Nanobody mutations against the phosphocarrier protein HPr

The target was the phosphocarrier protein HPr from Christensenella: MICKTMKIKNNVGLHARPVSVIAAEAQKYCSEISLKHGCDAVSAKSSVKLLSLCVGAGHTVELICDGPDEKIAMEQLTKVFEHINEEN

The starting nanobody, numbered sequentially like the target, was: EVQLVESGGGLVQPGGSLRLSCAASGRTSDIKVMGWFRQAPGKGRELVASIIIREPIDYYPDSVEGRFTISRDNAKRMVYLQMNSLRAEDTAVYYCAAWRAGGTSGKPDYWGQGTQVTVSS

Predicted complex (target, then binder):
Amino acid sequence: MICKTMKIKNNVGLHARPVSVIAAEAQKYCSEISLKHGCDAVSAKSSVKLLSLCVGAGHTVELICDGPDEKIAMEQLTKVFEHINEEN
Amino acid sequence: EVQLVESGGGLVQPGGSLRLSCAASGRTSDIKVMGWFRQAPGKGRELVASIIIREPIDYYPDSVEGRFTISRDNAKRMVYLQMNSLRAEDTAVYYCAAWRAGGTSGKPDYWGQGTQVTVSS
Repeated sequence: MICKTMKIKNNVGLHARPVSVIAAEAQKYCSEISLKHGCDAVSAKSSVKLLSLCVGAGHTVELICDGPDEKIAMEQLTKVFEHINEEN
Repeated sequence: EVQLVESGGGLVQPGGSLRLSCAASGRTSDIKVMGWFRQAPGKGRELVASIIIREPIDYYPDSVEGRFTISRDNAKRMVYLQMNSLRAEDTAVYYCAAWRAGGTSGKPDYWGQGTQVTVSS
């Protein structure tokens, strides 16, 4: 299990486009992948569930990867979040 | 619908090497990851190696990194575990496992029967 905290720096938070990109990348992996915001955690493989977290600009989230490909999943998903944060 | 059969277990001295083999048969087209677990007496199953079948990206926990190597031969539907520099704490039953694409739990969909590895003087 690998856990990493990230800050959402884009101007609009995790709205429809960012959550679709996150879910598409997460679906490539066999690991269980969760995104946690506050007390709530959902599967990162579902864009609908990611939207339900209501993550806004400047909020902090925790990415959790647990499974046989957790290392590569964390590495690639970290890059996705970095890209989202660079798009202002 | 997928069967996994391990072989190559046995008794080896500390510092020795063993190569485990796993033959996969049946409907293997949706298998995305294969790997090896081990279970020592009185303990749970521990992942010790995994490999992405179509992109040969491997993974190892710290306990075996540098000593164990997973590889695959997709034409033969085989996955191998090369175990070097074996220690007494590597004594366990070793299981082949497979994950289908689209799973959400992180747990294997298929298991082999297991093969015993014993590291003893």

None of these binders was made or tested, and every structure and binding effect is a computed prediction.

The first candidate changed the binder's arginine 100 to tyrosine and glycine 106 to valine, both in CDR3. Arg100 had grazed the target's Cys30, while Gly106 lay lightly against Cys30, Ser31, Glu32, Asp66 and Pro68. Swapping in this pair left a weaker predicted binder than the starting design, our template. No reliable pose emerged. Valine may have crowded a spot suited to glycine, though either mutation could have been responsible.

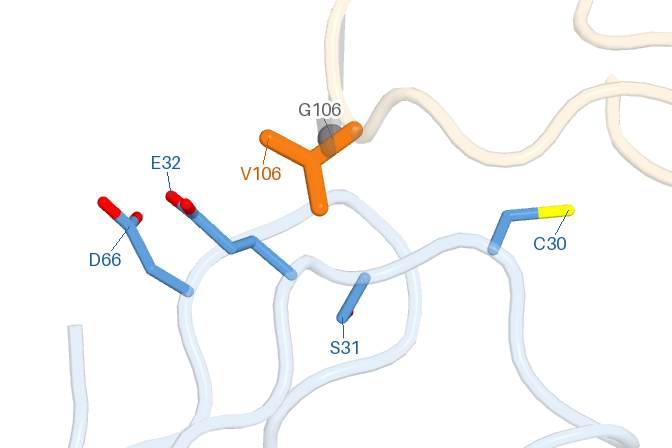
Glycine 106 to valine, laid onto the template's pose near Cys30, Ser31, Glu32 and Asp66, with the old residue gray, the new orange and the target blue. These views use one predicted model apiece and draw its polar contacts as dashes; some don't hold up in repeat predictions, and the text doesn't count them.

Next came serine 50 to leucine, in CDR2, with glycine 106 to serine. Ser50 had rested on the target's Pro68 and hydrogen-bonded to its backbone. For this variant, the modelled interface bound worse. Its placement was uncertain, but leucine has no hydroxyl to make that bond, and serine added bulk at 106.

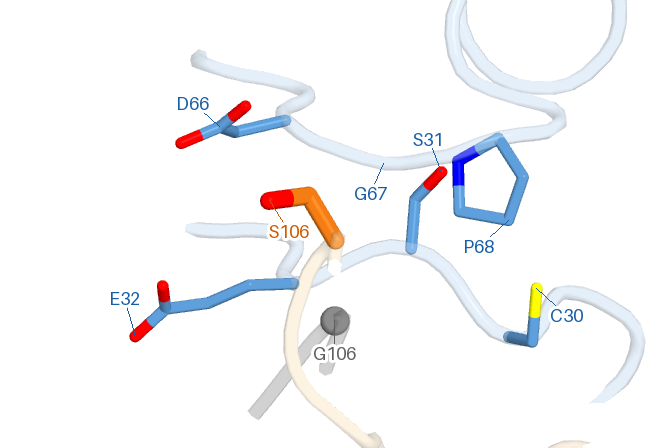
Glycine 106 to serine, with the target's Cys30, Ser31, Glu32, Asp66, Gly67 and Pro68.

Another candidate took arginine 100 to lysine and glycine 106 to phenylalanine, revisiting the light contacts around the target's Cys30. Scoring it suggested poorer predicted binding. The complex could not be modelled with confidence. Since lysine preserved the charge, I would suspect the large ring at 106, although it was never tried alone.

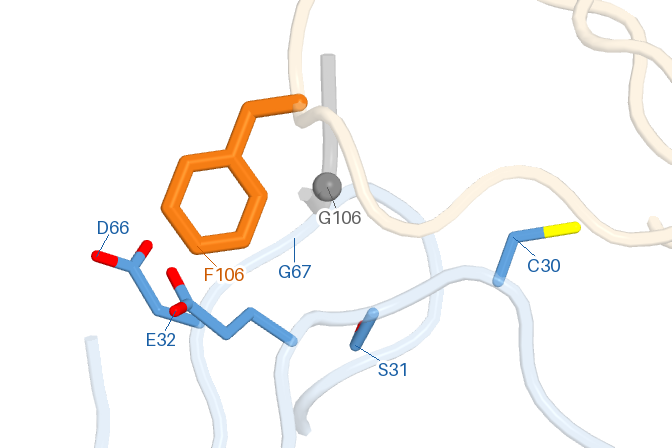
Glycine 106 to phenylalanine, with the target's Cys30, Ser31, Glu32, Asp66 and Gly67.

In CDR1, valine 33 went to isoleucine. The valine had packed against Cys30 and Pro68, on two target loops. This swap was predicted to make a much stronger binder, and it became the template. Isoleucine kept both contacts and also reached Asp69. Its extra carbon probably filled spare room while preserving the branched, nonpolar character that suited cysteine and proline.

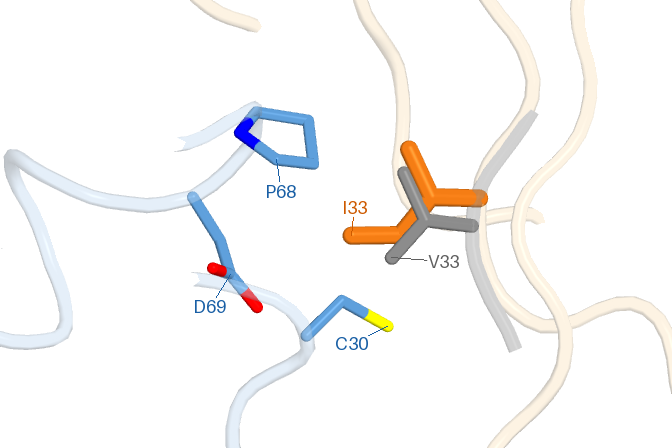
Valine 33 to isoleucine, with the target's Cys30, Pro68 and Asp69.

Then came tyrosine 59 to phenylalanine, in CDR2, and threonine 104 to serine, in CDR3. Tyr59 had hydrogen-bonded to Glu70 and leaned on Glu70 and Lys71 in a target helix; Thr104 had brushed Ser31, Glu32 and Lys45. The resulting interface was expected to bind worse. Phe59 lay against Asp69 and Ile72 instead, while Ser104 still made only glancing contacts. Losing the hydroxyl that held Glu70 was the likelier cause.

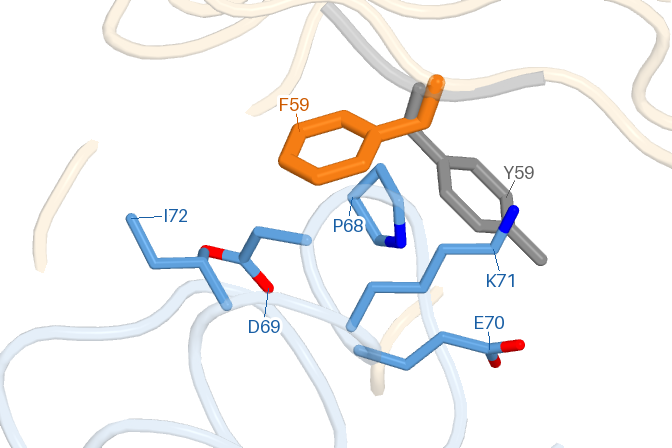
Tyrosine 59 to phenylalanine, with the target's Pro68, Asp69, Glu70, Lys71 and Ile72.

The following candidate changed arginine 100 to phenylalanine and serine 105 to glycine. These had just skimmed the target's Cys30 and Glu32, respectively. The calculations suggested far poorer binding. There was no dependable pose, and such faint contacts did not explain the drop; perhaps CDR3 had lost its shape.

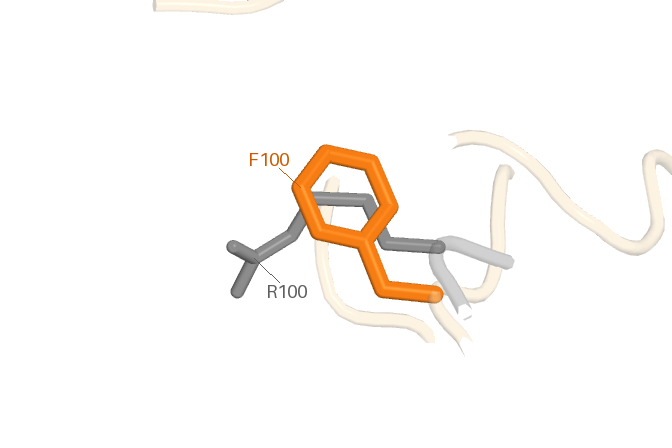
Arginine 100 to phenylalanine, with no target residue close enough to draw.

Serine 50 to tyrosine replaced the small residue bonded to the backbone of the target's Pro68. It left a much weaker predicted binder. No convincing complex formed. Tyrosine has a hydroxyl too, but at the end of a bulky ring, so this position probably needed a donor that was also short.

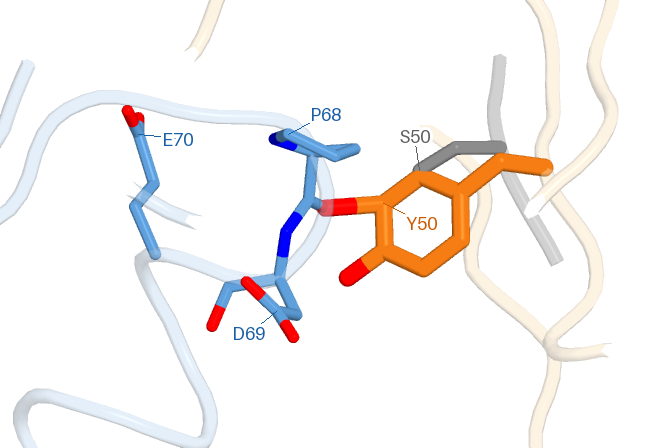
Serine 50 to tyrosine, with the target's Pro68, Asp69 and Glu70.

Back in CDR3, glycine 103 went to arginine. The glycine's backbone had hydrogen-bonded to Lys45 in a target loop. This variant's computed interface bound far worse. Arg103 made no lasting contact with the target. A positive charge near lysine may have been unwelcome, or the loop may have needed glycine's flexibility.

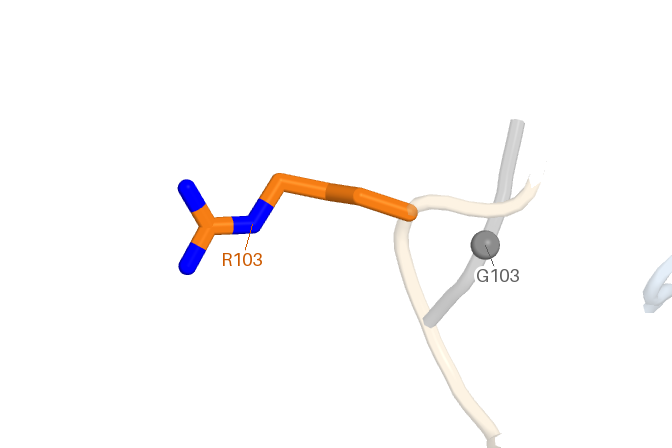
Glycine 103 to arginine, with no target residue near enough to show.

Serine 50 to proline was paired with tyrosine 59 to glycine, at the residues holding the target's Pro68, Glu70 and Lys71. Modelling pointed to much poorer binding. The pose was unresolved. Both hydroxyls and the ring at 59 were gone, and either mutation might also have distorted the binder's backbone.

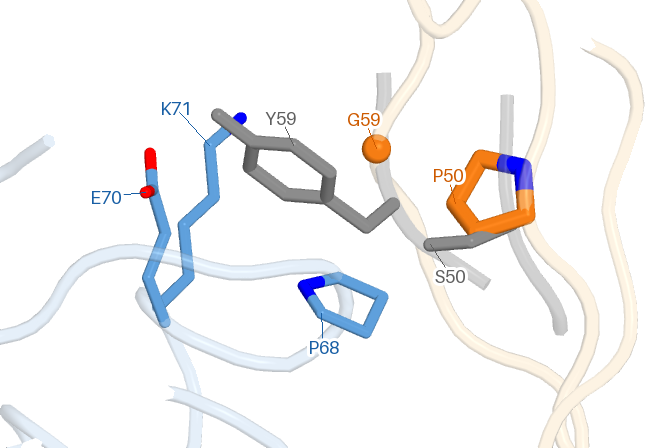
Tyrosine 59 to glycine and serine 50 to proline, with the target's Pro68, Glu70 and Lys71.

Serine 29 to phenylalanine altered a CDR1 residue with no stable hold on the target. The swap left an about equally good predicted binder, and the template stayed. Phe29 found no steady partner either, presumably because it lay outside the interface.

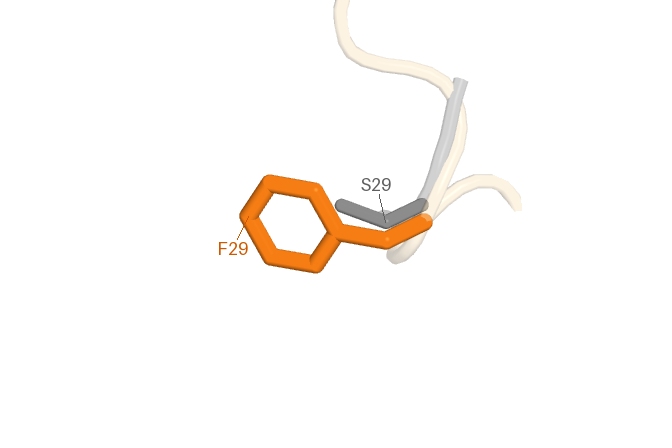
Serine 29 to phenylalanine, with no target residue within drawing distance.

The next candidate combined isoleucine 57 to threonine, in CDR2, with glycine 103 to lysine. Ile57 had grazed the target's Ile72, and Gly103 had supplied the backbone bond to Lys45. The interface was predicted to bind far worse. Thr57 lost its contact, yet Lys103 kept the bond and packed against Cys30, so the contacts explained little. As with arginine, charge or reduced flexibility at 103 may have mattered, though Thr57 could have contributed.

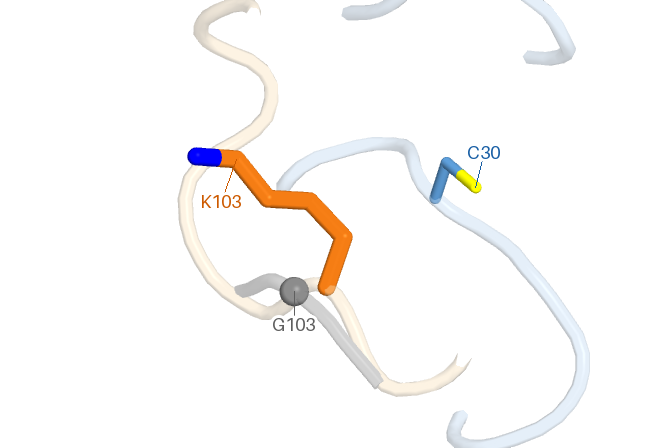
Glycine 103 to lysine, with the target's Cys30.

Also in CDR2, isoleucine 52 went to tyrosine and aspartate 58 to glutamate. Neither original residue had consistently touched the target. Scoring the pair suggested much better predicted binding, and both entered the template. Tyr52 packed against the target's Asp69 and hydrogen-bonded to it, while Glu58 stayed out of contact. Tyrosine's long reach and hydroxyl plausibly suited that acidic loop residue, although this candidate could not separate the two mutations.

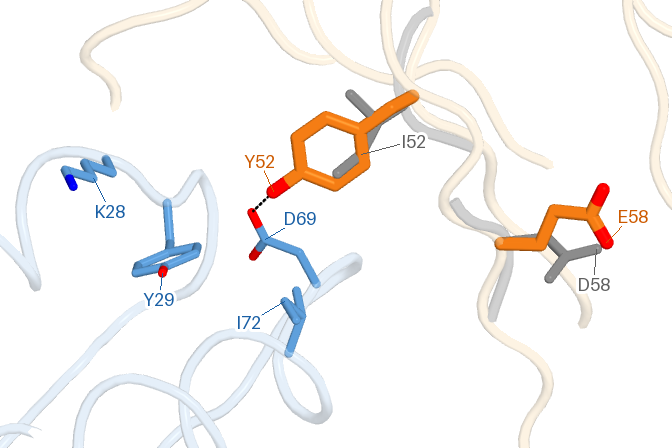
Isoleucine 52 to tyrosine and aspartate 58 to glutamate, with the target's Lys28, Tyr29, Asp69 and Ile72.

From there, tyrosine 52 went to histidine and serine 105 to arginine. Tyr52 had gripped the target's Asp69, whereas Ser105 had only brushed Glu32. These swaps gave a far weaker binder in the prediction. No trustworthy pose was found. Histidine may have fallen short of Asp69, and arginine's own effect was unclear.

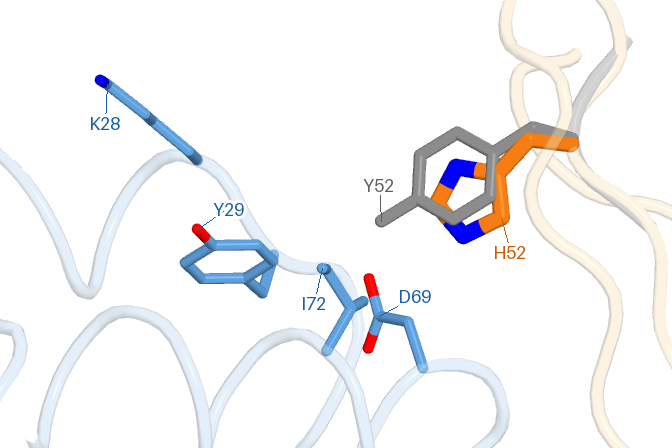
Tyrosine 52 to histidine, laid onto the template's pose near the target's Lys28, Tyr29, Asp69 and Ile72.

Isoleucine 33 to lysine changed the residue nestled against the target's Cys30, Pro68 and Asp69. The modelled interface bound much worse. The binder could not be placed reliably. Despite the nearby aspartate, burying a charge against cysteine and proline was probably costly where valine and isoleucine had fitted.

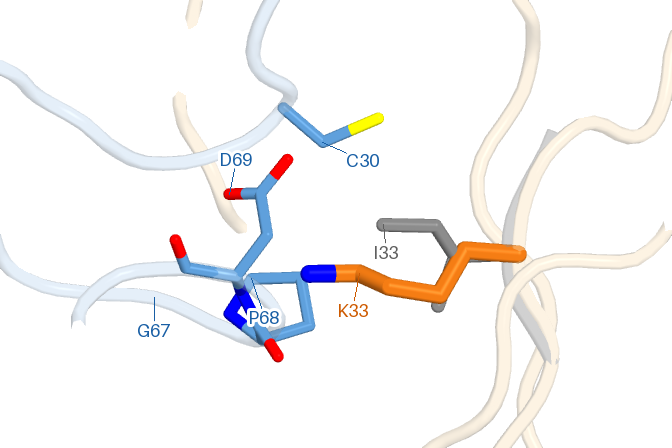
Isoleucine 33 to lysine, laid onto the template's pose near the target's Cys30, Gly67, Pro68 and Asp69.

Tyrosine 52 to histidine was then tried alone, again at the contact with the target's Asp69. The calculations indicated far poorer binding. The pose was again uncertain, so histidine had been enough without Arg105. Apparently a shorter polar ring could not stand in for tyrosine.

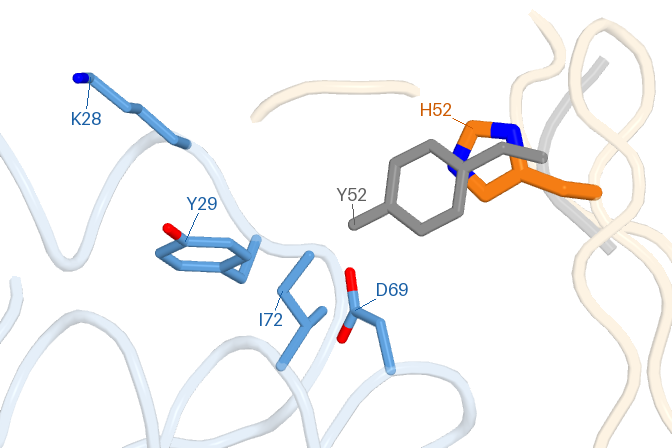
Tyrosine 52 to histidine, with the target's Lys28, Tyr29, Asp69 and Ile72.

Tyrosine 52 to glutamine put a flexible amide in place of the ring bonded to Asp69. This left a weaker predicted binder. Gln52 merely skimmed the target's Asp69 and Ile72. Two template contacts in CDR3 also vanished: Thr104 packing against the target's Lys45, and a bond between the backbones of Gly106 and the target's Cys30. With Glu58 still present, this supported a role for Tyr52 itself, perhaps in steadying the whole interface.

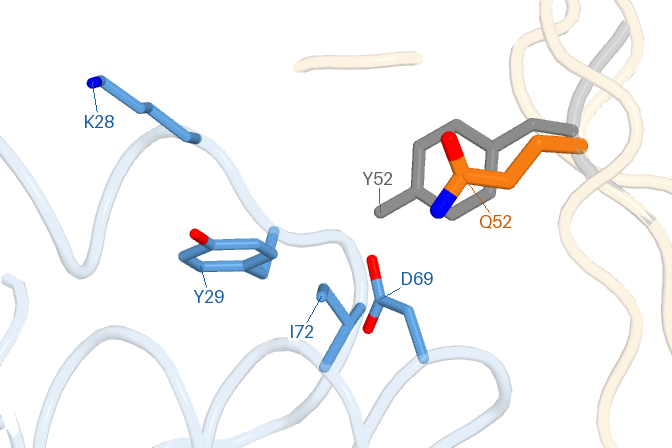
Tyrosine 52 to glutamine, with the target's Lys28, Tyr29, Asp69 and Ile72.

Tyrosine 52 to asparagine came with tyrosine 59 to alanine, replacing the rings that held the target's Asp69, Glu70 and Lys71. This interface was expected to bind far worse. Asn52 had no steady contact, Ala59 only grazed Pro68, and the same CDR3 contacts disappeared. The binder's Tyr60 gained a backbone hydrogen bond to Lys71, which apparently could not make up for both rings.

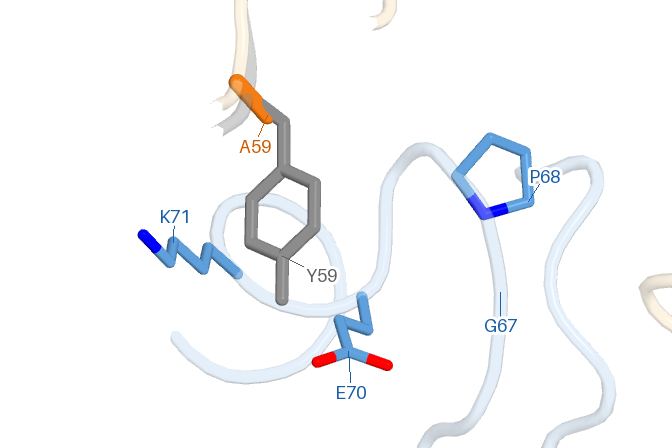
Tyrosine 59 to alanine, with the target's Gly67, Pro68, Glu70 and Lys71.

The best design overall carried valine 33 to isoleucine, isoleucine 52 to tyrosine and aspartate 58 to glutamate. It had a confidently modelled interface and was predicted to bind far better than the start.

Its sequence was: EVQLVESGGGLVQPGGSLRLSCAASGRTSDIKIMGWFRQAPGKGRELVASIYIREPIEYYPDSVEGRFTISRDNAKRMVYLQMNSLRAEDTAVYYCAAWRAGGTSGKPDYWGQGTQVTVSS

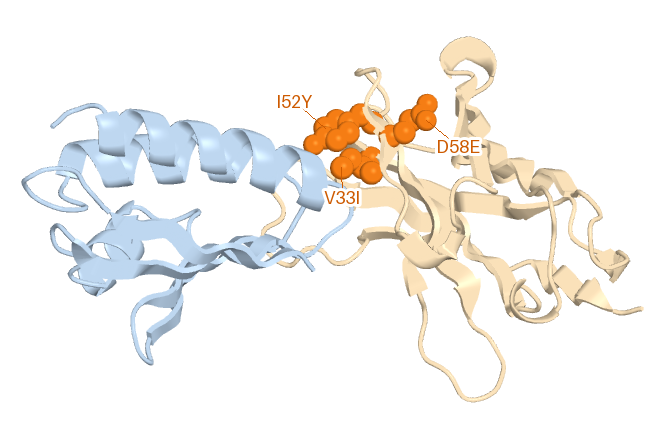
The final complex, with the target pale blue, the binder pale orange and side chains differing from the start as orange spheres.

So what did this target want? The predictions favored nonpolar packing on its Cys30 and Pro68, supplied by the binder's Ile33 and Trp99, with hydrogen bonds around that patch. They favored a small serine at 50 for the Pro68 backbone, and tyrosines at 52 and 59 to reach Asp69 and Glu70. The binder's Lys32, never varied, bonded to the target's Lys28 backbone. In CDR3, they favored keeping glycines at 103 and 106 for backbone bonds to Lys45 and Cys30, with Thr104 resting on Lys45.

The predictions argued against positive charge at 33 or 103, bulk at 50 and shorter substitutes for either tyrosine. Replacing Arg100 or Gly106 also looked risky, though those mutations only ever came in pairs.